# Refining a minibinder against a J domain-containing protein

The target is a J domain-containing protein from Spirochaetota. Its binding site is mostly helical, with a short loop, and mixes aromatic and aliphatic side chains with charged ones, many of them basic. The binder is an 89-residue helical miniprotein.

Target sequence: MIDSDDRRRRYLLLFGLAGTFGPDELQAAYRTLAKLNHPDVATDTGAGMRMVIINEGYRFLREILEGAQAPVPAETPEDPYYDRYRRAFKIMSAAFDDYFGEGGRKGLVGELETLRGRLREAKAQFAVLVDDMEYNPYVDDAIDRIASINKWLQ

Starting binder: MSEEKRKLIEEIIEKFRSEAEELLSNLLADPSVTVAEIELVLYMFLDYFSERVFDKYFIFSGLLTEFDIDYIEEKMKEIVEELLEEVRS

This is the structural model for those sequences.
């Protein structure tokens, strides 16, 4: 997502907000989306990715408010399992965007090992979630991501 | 289905075809590239492109339903299989 006006419009649509919104409206919309899409509630394999998108949208919209008004309260309490999942997902997503994204460098074989190295890094981060002795709601998503990465590392 | 939705779906599939063909062309330009590597990269691209379509048209905009996404993915997979058939022949 390159154009900030387009990104603003997409996040407003996702959050169900008007072009002019307040901090209370933002926080309420965020809580509704997070509740419906948290891996504890939404059991489909895409829940973790949707939470990443929702949290990035919240941060983006919060920064708009901080530039115009008083700061918005922080996101939900810290969740180290979400933070780990988010980090792994961002590594993986950036690796694919750099290889397949716009810019005309798509498919260069010399860059394939770079992509694979970054996928190994993301896999290691997902594996921490799977190997943790304490249950967390991201385990199923992390297993699926590892399986996909393993397929591509072969 | 509306004419506008049908045109959007066709545009998405044709964009995928164009980009997949460019990707294949770049891979074939390198004589060291194996058929197995081509297959791997095309299926990686299929998964990559599918996720972006799902994000943009289902998650962010809601312009397409899950059935529409499934249809697009099926057509994109058919394109990948078609391209691989050409490589293997």
């Amino acid at each position: 997502m390159i154009d900030s006006d387009d990104r603003r419009r997409r996040y407003l649509l996702l959050f169900g907000l008007a072009g002019t919104f307040g901090p209370d409206e933002l926080q309420a919309a965020y809580r509704t989306l997070a509740k419906l899409n948290h891996p504890d509630v939404a059991t489909d394999t895409g829940a973790g990715m949707r939470m990443v998108i929702i949290n990035e949208g919240y941060r983006f919209l919060r920064e708009i408010l901080e530039g115009a008004q008083a700061p918005v309260p922080a996101e939900t309490p810290e969740d180290p399992y979400y933070d780990r999942y988010r980090r792994a997902f961002k590594i993986m997503s950036a690796a694919f965007d750099d290889y397949f994204g716009e810019g005309g460098r798509k498919g260069l074989v010399g860059e394939l090992e770079t992509l694979r190295g970054r996928l190994r890094e993301a896999k290691a981060q997902f594996a921490v979630l799977v190997d943790d002795m304490e249950y967390n709601p991201y385990v199923d998503d992390a297993i699926d991501r590892i399986a996909s990465i393993n397929k591509w590392l072969q | 289905m509306s004419e506008e939705k049908r045109k959007l779906i066709e545009e998405i599939i044709e964009k995928f075809r164009s980009e997949a063909e460019e990707l294949l062309s770049n891979l074939l330009a390198d004589p060291s590239v194996t058929v197995a590597e081509i297959e791997l990269v095309l299926y990686m691209f299929l998964d990559y492109f599918s996720e972006r379509v799902f994000d943009k048209y289902f998650i962010f905009s809601g312009l397409l339903t899950e059935f529409d996404i499934d249809y697009i993915e099926e057509k994109m997979k058919e394109i990948v299989e078609e391209l691989l058939e050409e490589v293997r022949s």

All structures and outcomes here are computed, by comparing predicted interfaces, and none is measured. Each design adds mutations to the best design so far and is judged against it.

## Design 1: E19P and N26K

In the binder's first helix, Glu19 forms a salt bridge with target Lys106, and Asn26 hydrogen-bonds to that lysine's backbone. With E19P and N26K, the variant is predicted to bind far more weakly.

The model cannot place it with confidence. Proline may disrupt the helix while removing the acid, and the new lysine may repel Lys106. Both mutations are dropped.

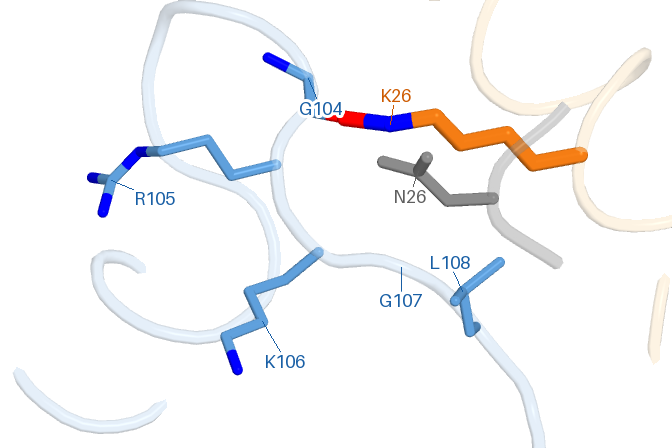
N26K beside the target loop from Gly104 to Leu108, with the old side chain gray, the new one orange and target residues blue. The close-ups each come from a single predicted structure, whose polar contacts are dashed; the description keeps to bonds found in a majority of the models.

## Design 2: D30V and I59L

Binder Asp30, in a loop, grazes target Val109, while Ile59 in the third helix rests against target Arg50. Together, D30V and I59L are neutral for predicted binding.

Val30 finds no lasting partner, and Leu59 keeps the Arg50 contact, as suits a swap between similar side chains. Neither is kept.

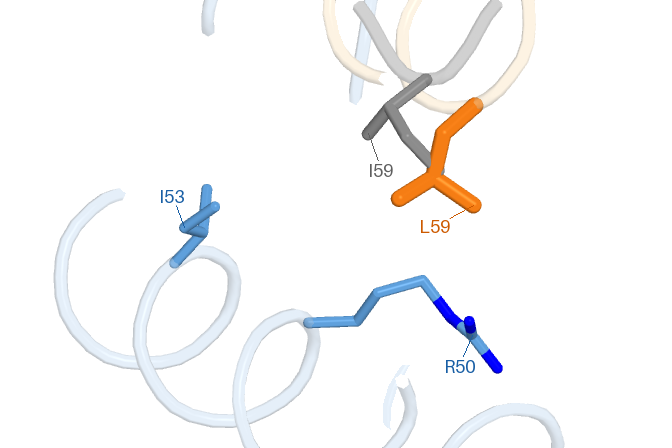
I59L with target Arg50 and Ile53.

## Design 3: D30L, V41L, Y48A and R52W

In the binder's second helix, Val41 touches target Phe100 and Leu112. Tyr48 lies against target Phe96, Asp97 and Phe100 and hydrogen-bonds to Asp97. Binder loop residues Asp30 and Arg52 brush target Val109 and Asp97, respectively. The variant with all four mutations binds much worse in the prediction.

No reliable complex emerges. Losing the tyrosine's ring and hydroxyl is a plausible cause, though no mutation is isolated. The set is discarded.

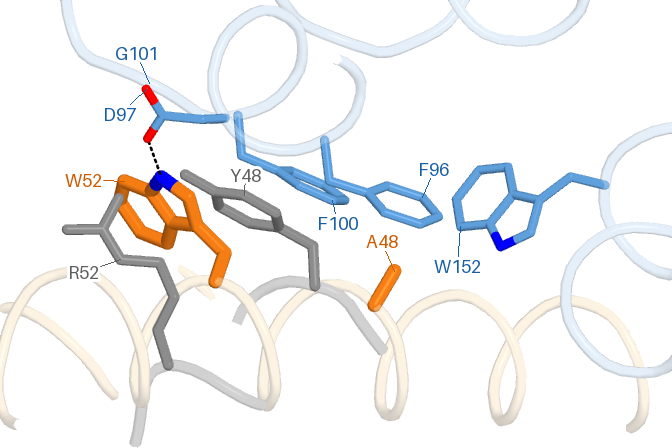
Y48A and R52W near target Phe96, Asp97, Phe100 and Trp152.

## Design 4: D47M and F60Y

Binder Asp47, in the second helix, leans on target Trp152. Phe60, in the third, sits among target Arg10, Tyr11 and Ile53. After D47M and F60Y, computed binding is far worse than that of the best design so far.

The placement is again uncertain. Tyrosine's hydroxyl may fit poorly where the phenyl ring sat, or methionine may disturb the edge of Trp152. Neither goes forward.

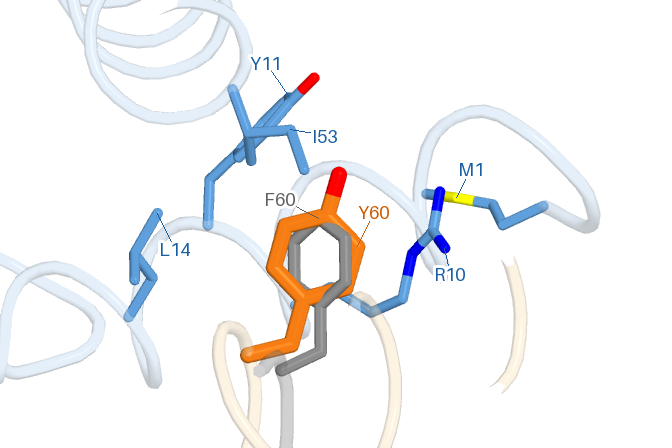
F60Y among target Arg10, Tyr11, Leu14 and Ile53.

## Design 5: E51F and F60Y

F60Y now comes with E51F. Binder Glu51, in a loop, touches target Met49 and forms a salt bridge with target Arg145. The predicted affinity declines.

The binder shifts, neither new ring holds a contact, and binder Ile59 leaves Arg50. Phenylalanine cannot replace the salt bridge, but Tyr60 is also suspect, since both designs containing it fare poorly. The starting binder stays.

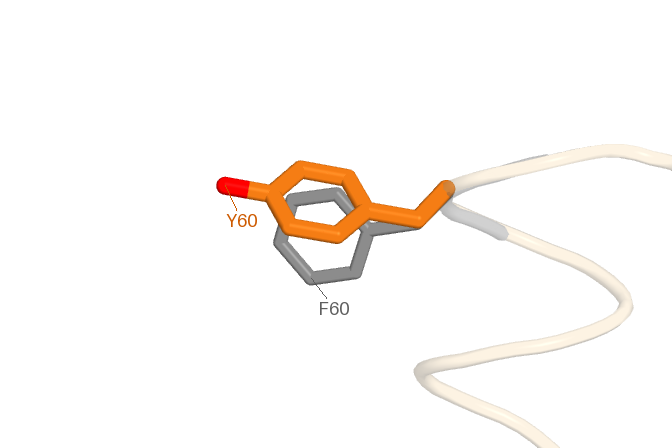
F60Y, with the old binder laid onto the new pose and no target residue close enough to draw.

## Design 6: E51D and F58L

E51D shortens the acid that meets target Met49 and Arg145. F58L replaces a third-helix ring with no regular target partner. The variant is predicted to bind more tightly.

Asp51 keeps the Arg145 salt bridge without touching Met49, and Leu58 makes no stable contact. In a shifted pose, binder Glu37 reaches target Val109 and binder Met44 reaches target Tyr99, while Ile59 loses Arg50. The gain may come from this reseating. Both mutations are carried forward.

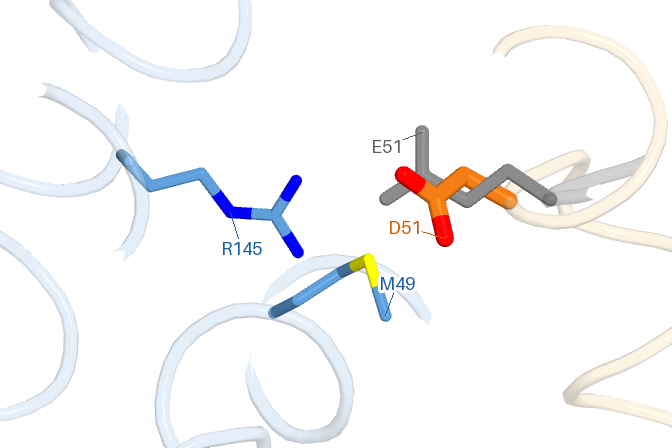
E51D with target Met49 and Arg145.

## Design 7: L23N, E37R and F60L

Binder Leu23, in the first helix, now touches target Phe100 and Gly107. Glu37, in the second, meets target Val109, and Phe60 meets target Leu14 and Arg50. Applied together, L23N, E37R and F60L leave modelled binding about the same.

The pose moves. Asn23 touches Phe100 and Lys106 and hydrogen-bonds to the Gly107 backbone, Arg37 lies against target Leu112, and more of the first helix meets the target loop. However, Leu60 lacks a partner and binder Met44 loses Tyr99. Gains and losses seem to cancel, and the set is not kept.

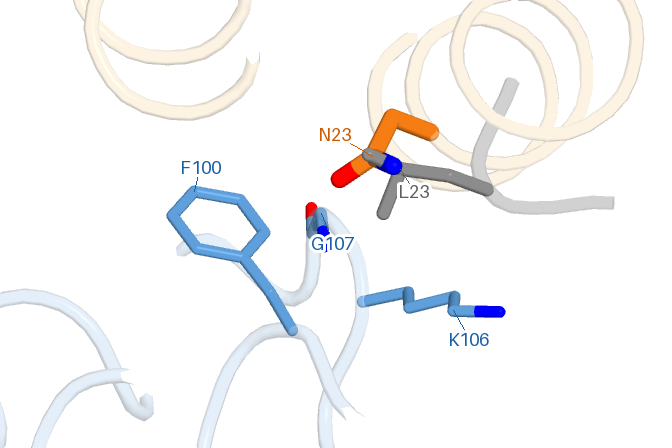
L23N with target Phe100, Lys106 and Gly107.

## Design 8: L23I, V53E, Y57L and L63E

Binder Leu23 contacts target Phe100 and Gly107, and Tyr57, in the third helix, contacts target Arg10 and Ile53. Binder Val53 in that helix and Leu63 in the following loop have no consistent partners. This four-mutation variant is expected to bind better than the best design so far.

Ile23 retains Phe100, while the other new side chains hold no contacts. The binder shifts and brings its Phe54 to target Met49. Added acids may suit the basic surface, but the contacts do not explain the gain. All four are retained.

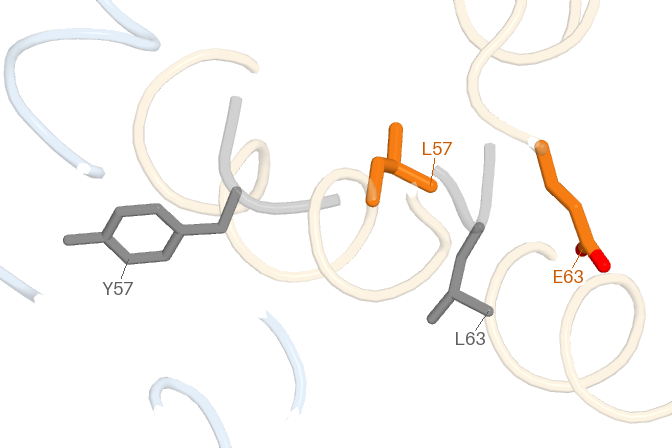
Y57L and L63E, with the old binder laid onto the new pose and no target residue near enough to show.

## Design 9: F49M, F54E and F60M

Of these binder phenylalanines, only Phe54 in the third helix engages the target, at Met49 and Arg50. Phe49 in the second helix and Phe60 currently have no firm partner. With F49M, F54E and F60M, predicted binding is better than before.

In a new pose, Glu54 forms a salt bridge with target Arg10 and touches Leu14. Met60 reaches target Asn37, while binder Met49 remains unengaged. Elsewhere in the binder, Asn26 hydrogen-bonds to the Lys106 backbone, Lys56 meets Arg50 despite their like charges, and Tyr43 leaves Trp152. The new charge pair may contribute, and all three mutations are adopted.

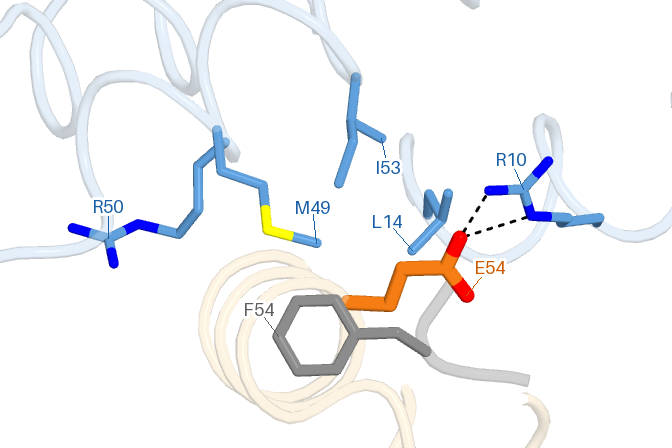
F54E with target Arg10, Leu14, Met49, Arg50 and Ile53.

## Design 10: E37M and L58A

Binder Glu37 rests on target Val109, and Leu58 now lies against target Leu13 and Leu14. For the E37M and L58A variant, computed affinity falls sharply.

The model finds no dependable pose. Arginine at position 37 was tolerated in design 7, so suspicion leans toward Ala58, which may be too small to cover the leucines. Both are set aside.

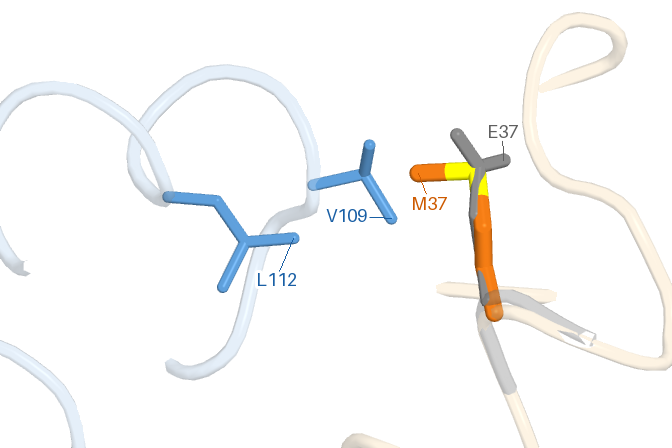
E37M near target Val109 and Leu112, with the variant laid onto the earlier design's pose.

## Design 11: Y43K, M44E and M60P

In the binder's second helix, Tyr43 skims target Trp152, and Met44 nestles among target Phe96, Tyr99, Phe100, Leu115 and Trp152. Binder Met60 touches target Asn37. This variant is predicted to bind much more weakly.

Glu44 leaves the pocket for Lys151 and Trp152, hydrogen-bonding to the latter. Lys43 and Pro60 hold no contacts. Binder Asp30 gains Val109, but Glu37, Val41 and Asp47 lose contacts. A charge probably suits this hydrophobic pocket poorly, and proline may also distort the third helix. None is kept.

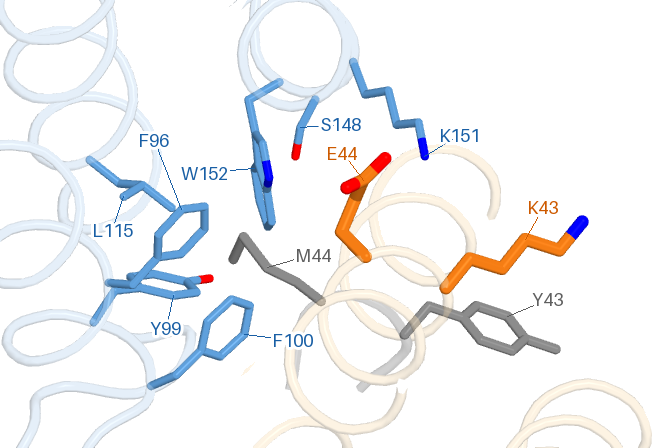
M44E and Y43K with target Phe96, Tyr99, Phe100, Leu115, Lys151 and Trp152.

## Design 12: K15L and E53L

Binder Lys15, in the first helix, forms a salt bridge with target Asp6. Glu53 now pairs with target Arg50, touches Gly46 and Met49, and lies near the like-charged Asp44. The combination of K15L and E53L disfavors predicted binding.

Leu15 only brushes target Met1, and Leu53 has no regular partner. Binder Lys56 leaves Arg50, while Asp55 meets target Met49. New salt bridges, from binder Glu19 to Lys106 and Arg52 to Asp97, apparently fail to offset those removed. Both mutations are dropped.

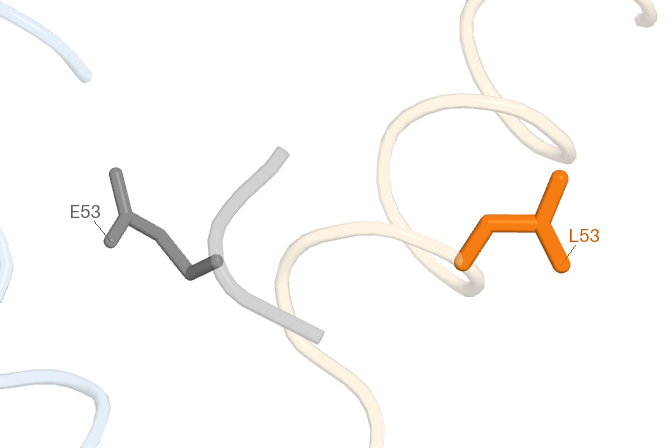
E53L, with the old binder laid onto the new pose and no target residue within drawing range.

## Design 13: I59L and S61T

In the binder's third helix, Ile59 has no lasting contact, and Ser61 hydrogen-bonds to the backbone of target Leu13. With I59L and S61T, the modelled complex binds better.

Thr61 fits against target Arg10, Leu13 and Leu14, while Leu59 stays unengaged. Binder Tyr43 regains Trp152 and Arg52 pairs with Asp97, though Asn26 loses its hydrogen bond. Threonine's extra methyl is a likely contributor, since I59L appeared in a neutral design earlier, albeit in another background. Both are carried forward.

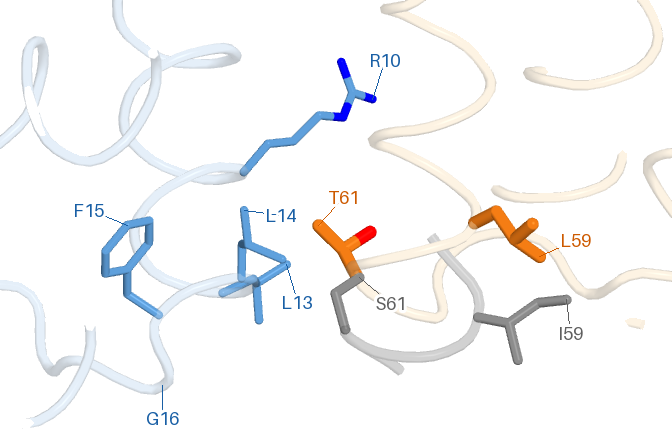
S61T and I59L near target Arg10, Leu13, Leu14 and Phe15.

## Design 14: F45V and E53W

Binder Phe45, in the second helix, meets target Phe100. Glu53 now touches target Phe89 and pairs with Lys90, close to the like-charged Glu56. After F45V and E53W, expected binding is far worse than that of the best design so far.

No trustworthy pose results. Valine gives up an aromatic contact and favors helices less, while tryptophan cannot form a salt bridge. Either could be responsible, and neither is kept.

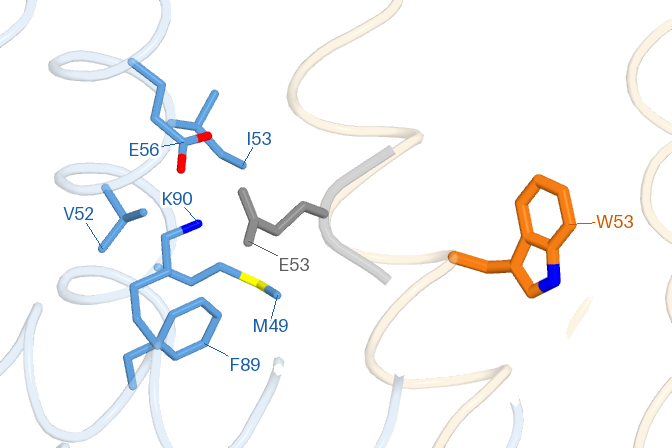
E53W near target Glu56, Phe89 and Lys90, with the variant laid onto the earlier design's pose.

## Design 15: D51E, E53G and K56M

Binder Asp51 pairs with target Arg145, and Glu53 with target Lys90. Lys56, in the third helix, lies against target Met49, Arg50 and Ile53, its charge close to the arginine's. The predicted affinity of this variant declines.

Glu51 keeps its salt bridge, Met56 keeps the packing without the repulsion, and binder Asp47 gains a hydrogen bond to target Ser148. Gly53, however, only grazes target Met49 and Ile53. Losing the acid and loosening the helix may outweigh the benefits. The set is discarded.

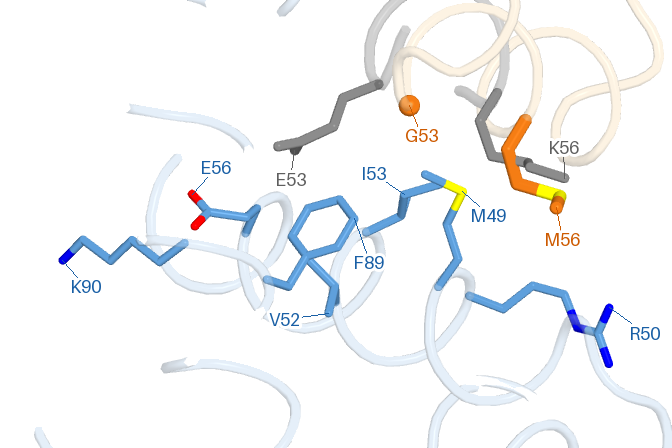
K56M and E53G with target Met49, Arg50, Ile53, Phe89 and Lys90.

## What this target wants from a binder

Design 13 is the best overall, carrying the mutations of designs 6, 8, 9 and 13. Its interface is modelled with confidence, and it is predicted to bind far better than the starting binder.

Final binder: MSEEKRKLIEEIIEKFRSEAEEILSNLLADPSVTVAEIELVLYMFLDYMSDREEDKLLLMTGELTEFDIDYIEEKMKEIVEELLEEVRS

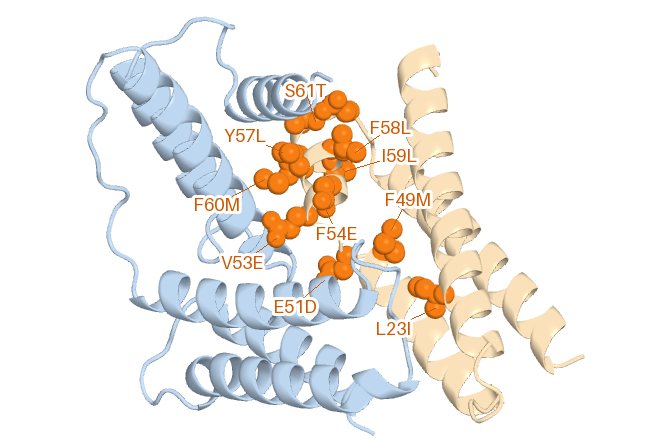
The whole final complex, with the target pale blue, the binder pale orange and side chains that differ from the start as orange spheres.

The predictions favor a hydrophobic center built on the binder's second helix. Met44 fills the pocket around target Phe96, Tyr99, Phe100, Leu115 and Trp152. Binder Ile23 and Phe45 cover Phe100, Leu40 and Tyr43 cover Trp152, and Tyr48 both packs and hydrogen-bonds to Asp97.

Around this center, they favor complementary charges. Binder Asp47 pairs with target Lys151, Asp51 with Arg145, Arg52 with Asp97, Glu53 with Lys90, and Glu63 with Arg9 and Arg10. Every design that removes the acid at position 51 or 53 fares worse, although always alongside other mutations.

Near target Arg10, Leu13 and Leu14, the predictions favor non-aromatic side chains with hydrophobic surface: binder Leu57, Leu58, Met60 and Thr61. This helix changes partners between models, so its exact contacts are less certain.

The changes to avoid, judging from combined mutations, are prolines within helices, a charge at binder position 44, tyrosine at 60, and smaller side chains at 45, 48 or in place of Leu58.